# Designing a minibinder for a Kribbella peptidase inhibitor family I36 protein

The target is a peptidase inhibitor family I36 protein from Kribbella.

Target sequence: MQLIRTLAVTAAVGSVVAGLGTIPAQAATGYARCPANRFCVFTGTNGSGVMAYFNDANDPNLGDTSGPRGMNNNIESIWNRRGDEWGLYNDANYKGGLTLILAGAKGNIEARYRNLATSVQDLRA

Starting binder sequence: QNPDAGQLPIEDPKAIELIQEFYKLYKKLEKNPTEETLKEMGEVAEKIIKNLKEKYSEEDAGKVEAVISTLEKLVEELSLKLASQ

Co-folded model of the target and the binder:
Amino acid sequence: MQLIRTLAVTAAVGSVVAGLGTIPAQAATGYARCPANRFCVFTGTNGSGVMAYFNDANDPNLGDTSGPRGMNNNIESIWNRRGDEWGLYNDANYKGGLTLILAGAKGNIEARYRNLATSVQDLRA
Amino acid sequence: QNPDAGQLPIEDPKAIELIQEFYKLYKKLEKNPTEETLKEMGEVAEKIIKNLKEKYSEEDAGKVEAVISTLEKLVEELSLKLASQ
Repeated sequence: MQLIRTLAVTAAVGSVVAGLGTIPAQAATGYARCPANRFCVFTGTNGSGVMAYFNDANDPNLGDTSGPRGMNNNIESIWNRRGDEWGLYNDANYKGGLTLILAGAKGNIEARYRNLATSVQDLRA
Repeated sequence: QNPDAGQLPIEDPKAIELIQEFYKLYKKLEKNPTEETLKEMGEVAEKIIKNLKEKYSEEDAGKVEAVISTLEKLVEELSLKLASQ
């Protein structure tokens, strides 16, 4: 049987000996939490704080009940592991354009735009 | 560390609308490659390039060129697909 790319991903950083079962697996921190082929946003600088990610689904309002908790007006860093541009907007429904995050971009949101985004949009979606 | 690398301030919402129109045509071409739609996509790309060059200074030229390069690669990809039919 050929091994398929569907192997379960196990967080191994600080991993325990399975026989003991008492040492918790340490979650990755910082930017390392961002899965491949996702647009990741973070509430702290340098990939710190709470992370949320998107594939090809826009978020017209980060503050509504369907959006990631605590992300509205709280994005401070990003990692765009997608191949297309993402727009960050000050207002819901992609209004009040702030900045475009280019494909592959990783880093802190420019200071004047931090903690302002209310909607995010995959321009290719 | 370059905290604003790969970030291009949105100076004109028209550029966003044009890029979205470009991607809409790209998807249409992916499903049904035609010379008419490819021409239309090229015309939109020209409008994007003009808008970006008007709105951004040489300081942002590298980021502007990165956007343009992404769009040009997509045009080339679909042109090759069309030629292979």

All structures and effects described here are model predictions, untested by experiment.

## Trial 1: A66K

Binder Ala66, in helix 3, only grazes target Leu102. What does a longer lysine do here?

Predicted binding is essentially unchanged, so the parent sequence stays. Lys66 rests against Leu102, but the added contact seems to be worth little.

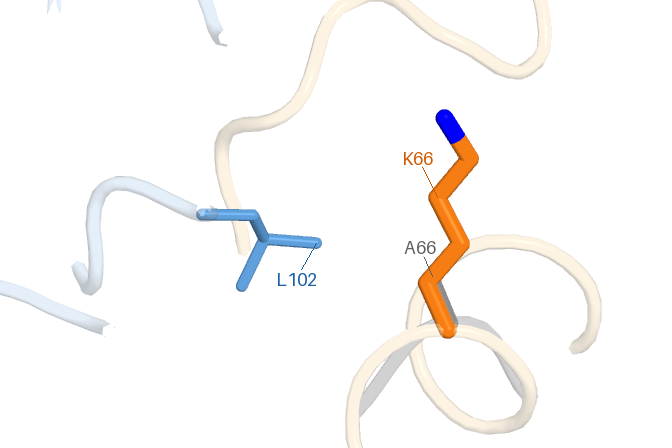
A66K beside target Leu102, with the old side chain gray, the new one orange and target residues blue. Here and below, any dashes link polar atoms that lie close in one sampled model; the discussion ignores those that don't recur across predictions.

## Trial 2: P3Q

Pro3, in the binder's opening loop, has no lasting contact with the target. Does a flexible, polar glutamine make a difference?

Affinity is expected to stay about level, and proline remains. Gln3 merely brushes target Asn46, Gly107 and Asn108, probably too lightly to matter.

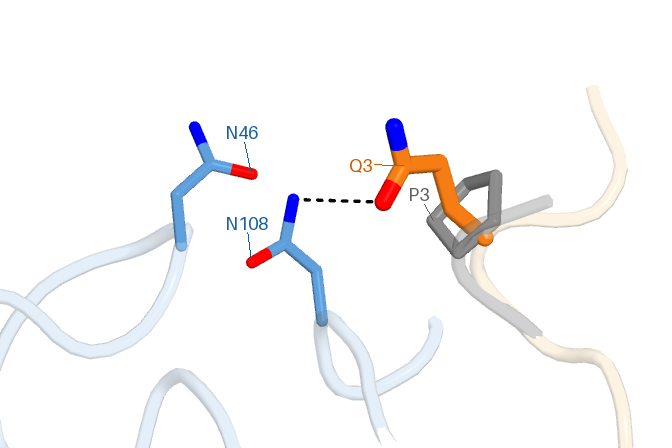
P3Q with target Asn46 and Asn108.

## Trial 3: Y26Q

Binder Tyr26, in helix 1, lies against target Arg124. What follows when glutamine replaces the ring?

The mutation is predicted to weaken binding greatly and is dropped. Gln26 hardly reaches Arg124, and the binder shifts, bringing both its Asp60 and Lys63 near target Arg112. A broad aromatic face probably supports Arg124 better than a small amide can.

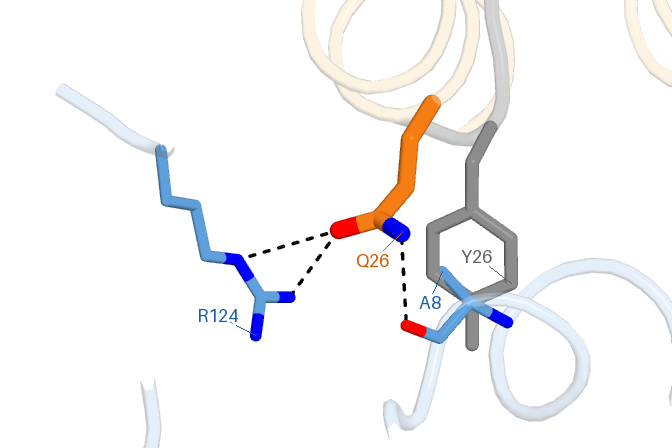
Y26Q with target Ala8 and Arg124, the old binder laid onto the new pose.

## Trial 4: L8W

Leu8, in the binder's strand, hydrogen-bonds through its backbone to target Thr99 and Leu100. How does tryptophan fare here?

It is expected to reduce affinity, so leucine stays. Trp8 only skims Thr99, the backbone pairing with Leu100 is lost, and the binder moves. The bulky ring may keep the two strands from aligning.

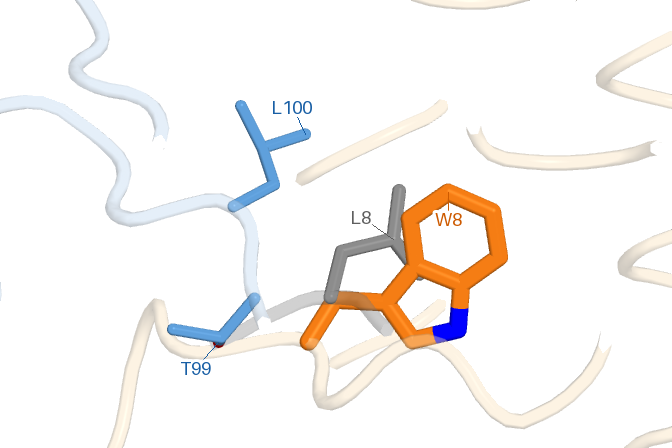
L8W with target Thr99 and Leu100.

## Trial 5: I10P

Further along the strand, binder Ile10 covers target Gly97 through Leu100 and pairs its backbone with Leu98. What does proline change?

A large loss of affinity is predicted, and the mutation is discarded. Pro10 touches target Leu98 and Tyr113, hydrogen-bonding to the latter, but the pairing with Leu98 disappears. Proline lacks an amide hydrogen, which likely makes it a poor strand partner.

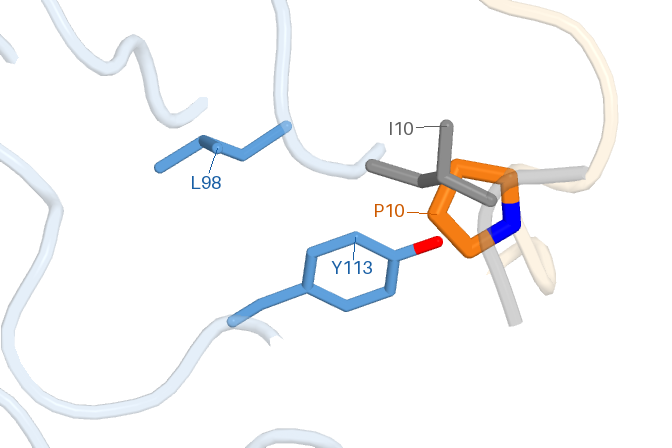
I10P with target Leu98 and Tyr113, the old binder laid onto the new pose.

## Trial 6: I16D

Binder Ile16, in helix 1, sits against target Leu100 and Leu123. What happens with aspartate?

Binding is predicted to weaken sharply, so isoleucine is retained. The binder can no longer be placed reliably. A plausible cause is the cost of burying a charge against two leucines.

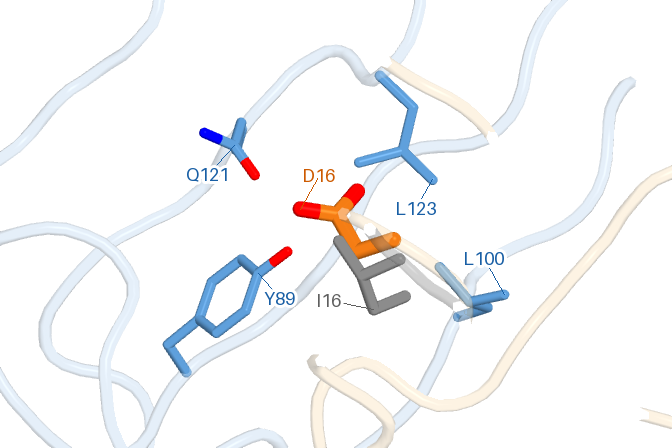
I16D laid onto the earlier pose, with target Tyr89, Leu100, Gln121 and Leu123.

## Trial 7: G6A

Gly6, in the binder's opening loop, shares a backbone hydrogen bond with target Leu102. Does one methyl group matter?

Here it is expected to reduce affinity greatly, and glycine stays. Ala6 keeps the bond and leans on Leu102, but the binder shifts and its Ile10 loses the pairing with target Leu98. In this parent sequence, fitting a side chain here seems to disturb the strand.

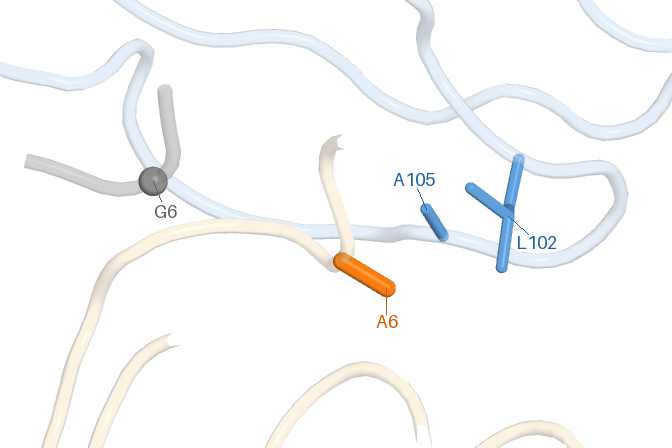
G6A with target Leu102 and Ala105, the old binder laid onto the new pose.

## Trial 8: K27I

Binder Lys27, in helix 1, hydrogen-bonds to the backbone of target Arg124 and Ala125. What if it becomes a nonpolar isoleucine?

Predicted affinity hardly moves, and the parent sequence stands. Ile27 makes only glancing contact with Arg124, suggesting that those hydrogen bonds contribute little in this pose.

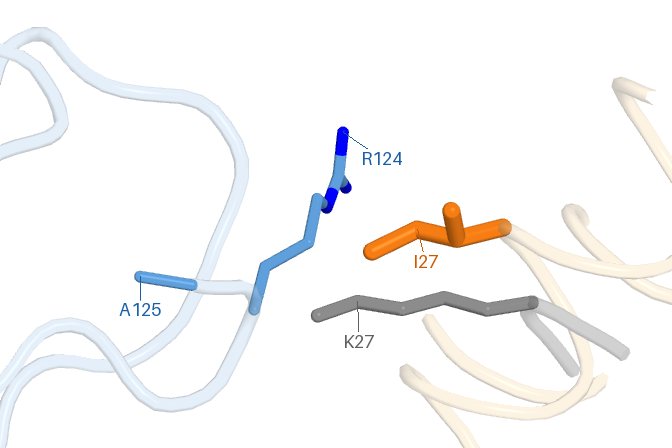
K27I with target Arg124 and Ala125.

## Trial 9: I19L

Binder Ile19, also in helix 1, contacts target Leu123. Does the target distinguish it from its isomer, leucine?

No real change in binding is predicted, so isoleucine remains. Leu19 meets Leu123 too, and either hydrophobic shape appears to serve.

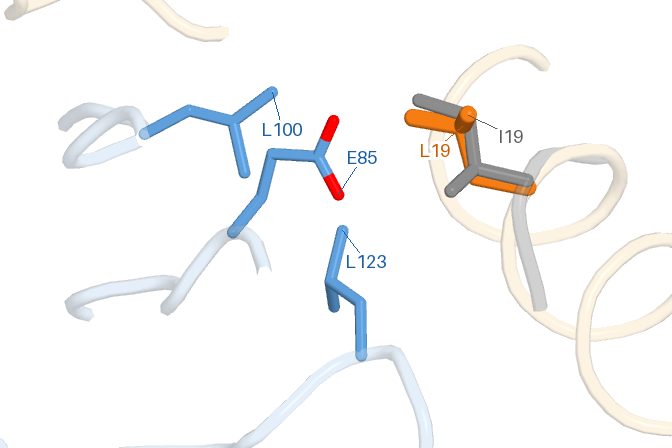
I19L with target Glu85, Leu100 and Leu123.

## Trial 10: E30A

Binder Glu30, in helix 1, lightly touches target Arg124. What comes of trimming it to alanine?

The mutation is expected to enhance affinity and enters the parent sequence. Ala30 has no persistent target contact, but the binder resettles. Its Gln7, Glu11 and Ile16 gain contacts with target Ile78, Tyr113 and Gly97, respectively, while Gln7 leaves target Ile109 and Glu110. The benefit may come from this rearrangement, since local contacts do not explain it.

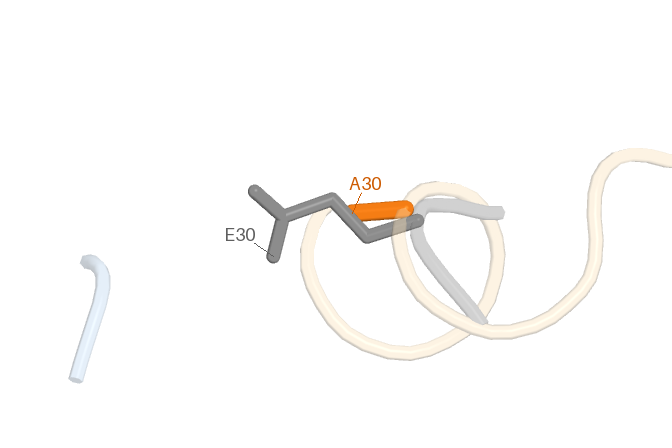
E30A, the old binder laid onto the new pose, with no target residue close enough to draw.

## Trial 11: G6L

With Ala30 in place, binder Gly6 still bonds to the backbone of target Leu102. How is leucine received?

It is predicted to weaken binding severely and is set aside. No dependable bound arrangement emerges. As with alanine, the loop in its present setting may struggle to accommodate a side chain.

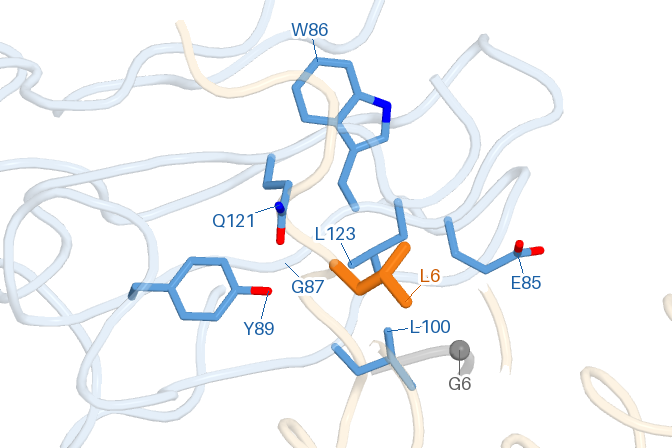
G6L laid onto the earlier pose, with target residues including Glu85, Tyr89, Leu100 and Leu123.

## Trial 12: K27Y

Binder Lys27 now lies along target Arg124 and bonds to the backbone of Ala125. What does tyrosine do in its place?

Affinity is expected to fall steeply, so lysine stays. Tyr27 finds no stable partner, and the binder shifts, separating its Gln7 from target Ile78. Since isoleucine is tolerated in the earlier parent sequence, ring bulk or the altered pose may matter more than the lost charge.

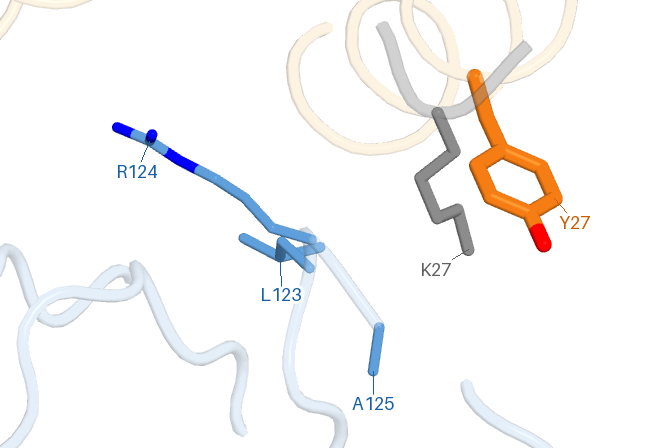
K27Y with target Leu123, Arg124 and Ala125.

## Trial 13: Q7I

Gln7, in the binder's strand, contacts target Ile78 and Ile101 and hydrogen-bonds to the backbone of Asn108. What results from exchanging it for isoleucine?

This mutation is predicted to strengthen binding and is carried forward. Ile7 nestles against target Ile78 and Gly107, while binder Pro3 gains a backbone bond with target Lys106. A hydrophobic, beta-branched residue probably suits both the patch and the strand conformation.

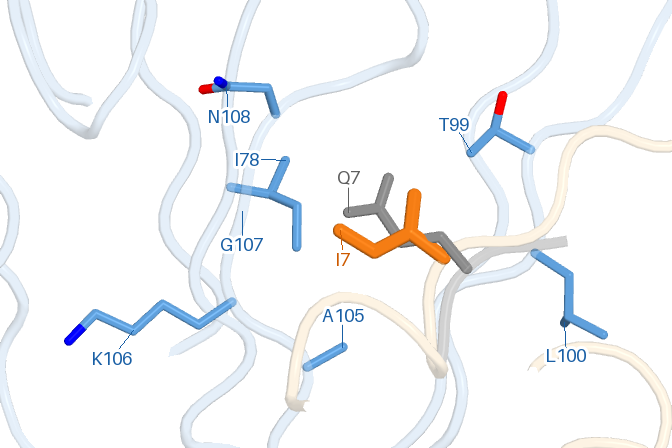
Q7I with target residues including Ile78, Lys106, Gly107 and Asn108.

## Trial 14: G6L

Binder Gly6, still bonded to target Leu102, now has Ile7 as its neighbour. What does leucine do in this setting?

Predicted binding is about the same, and glycine is kept. Leu6 preserves the backbone bond and touches target Leu102, Gly104 and Ala105. Only Q7I separates this from trial 11, so Ile7 may anchor the segment well enough to tolerate a side chain here.

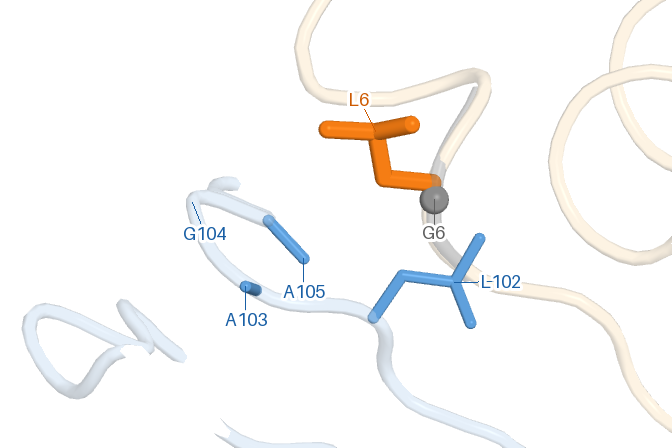
G6L with target Leu102, Ala103, Gly104 and Ala105.

## Trial 15: P9N

Pro9, in the binder's strand, rests against target Glu110 and Tyr113. How does asparagine compare?

Enhanced affinity is expected, and P9N joins the parent sequence. Asn9 keeps the Tyr113 contact and hydrogen-bonds to target Thr99. The new bond, a backbone freed from proline's ring, or both could be responsible.

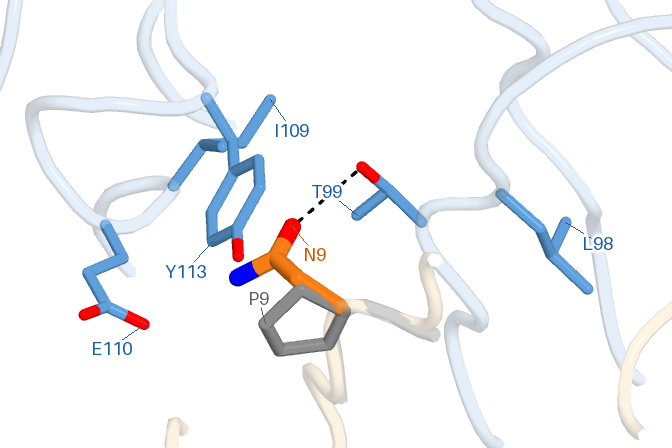
P9N with target Leu98, Thr99, Ile109, Glu110 and Tyr113.

## Trial 16: D4F

Asp4, in the binder's opening loop, pairs its backbone with target Lys106. What is the effect of phenylalanine?

Much weaker binding is predicted, so aspartate stays. The variant's position on the target is uncertain, leaving no contacts to explain the loss. Perhaps the small acidic side chain suits a loop beside lysine better than a large hydrophobic ring does.

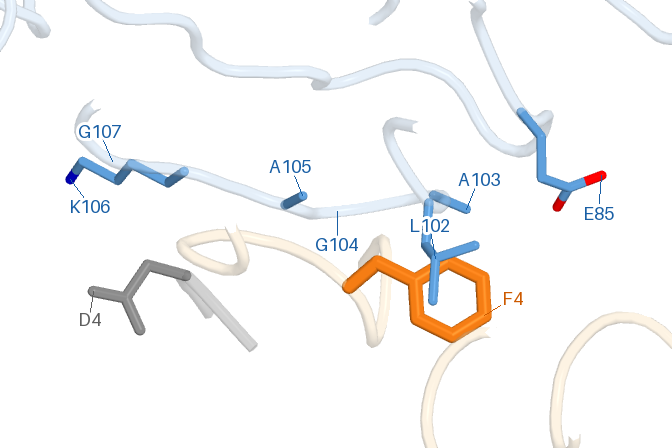
D4F laid onto the earlier pose, with target Glu85 and Leu102 through Gly107.

## Q7I/P9N/E30A and what the target wants

The best design carries Q7I/P9N/E30A and is predicted to bind far more strongly than the starting binder.

Final sequence: QNPDAGILNIEDPKAIELIQEFYKLYKKLAKNPTEETLKEMGEVAEKIIKNLKEKYSEEDAGKVEAVISTLEKLVEELSLKLASQ

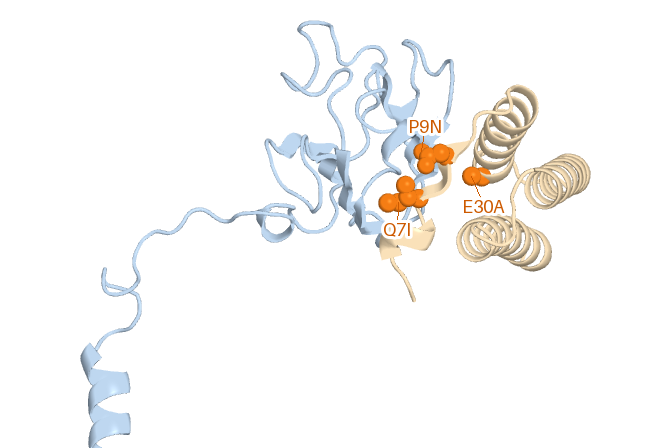
The final complex, with the target pale blue, the binder pale orange and the Q7I/P9N/E30A side chains as orange spheres.

The predictions favor an extended binder segment whose backbone pairs with the target: positions 3 and 4 with Lys106, 6 with Leu102, 8 with Leu100 and 10 with Leu98. Along it, they prefer hydrophobic isoleucine at 7 against target Ile78, polar asparagine at 9 beside target Thr99, and aliphatic residues at 8 and 10. Glycine is the safest choice at 6, where leucine is tolerated only alongside Ile7.

On helix 1, they favor aliphatic side chains at 16 and 19, which end up against target Leu98, an aromatic ring at 26 for target Arg124, lysine at 27 and alanine over glutamate at 30. Binder Glu11, Gln20, Tyr23, Val67, Thr70 and Leu74 also line the modelled interface, though no trial probes them.

The predictions argue against large aromatics at binder positions 4, 8 and 27, proline at 10, a negative charge at 16 and loss of the ring at 26.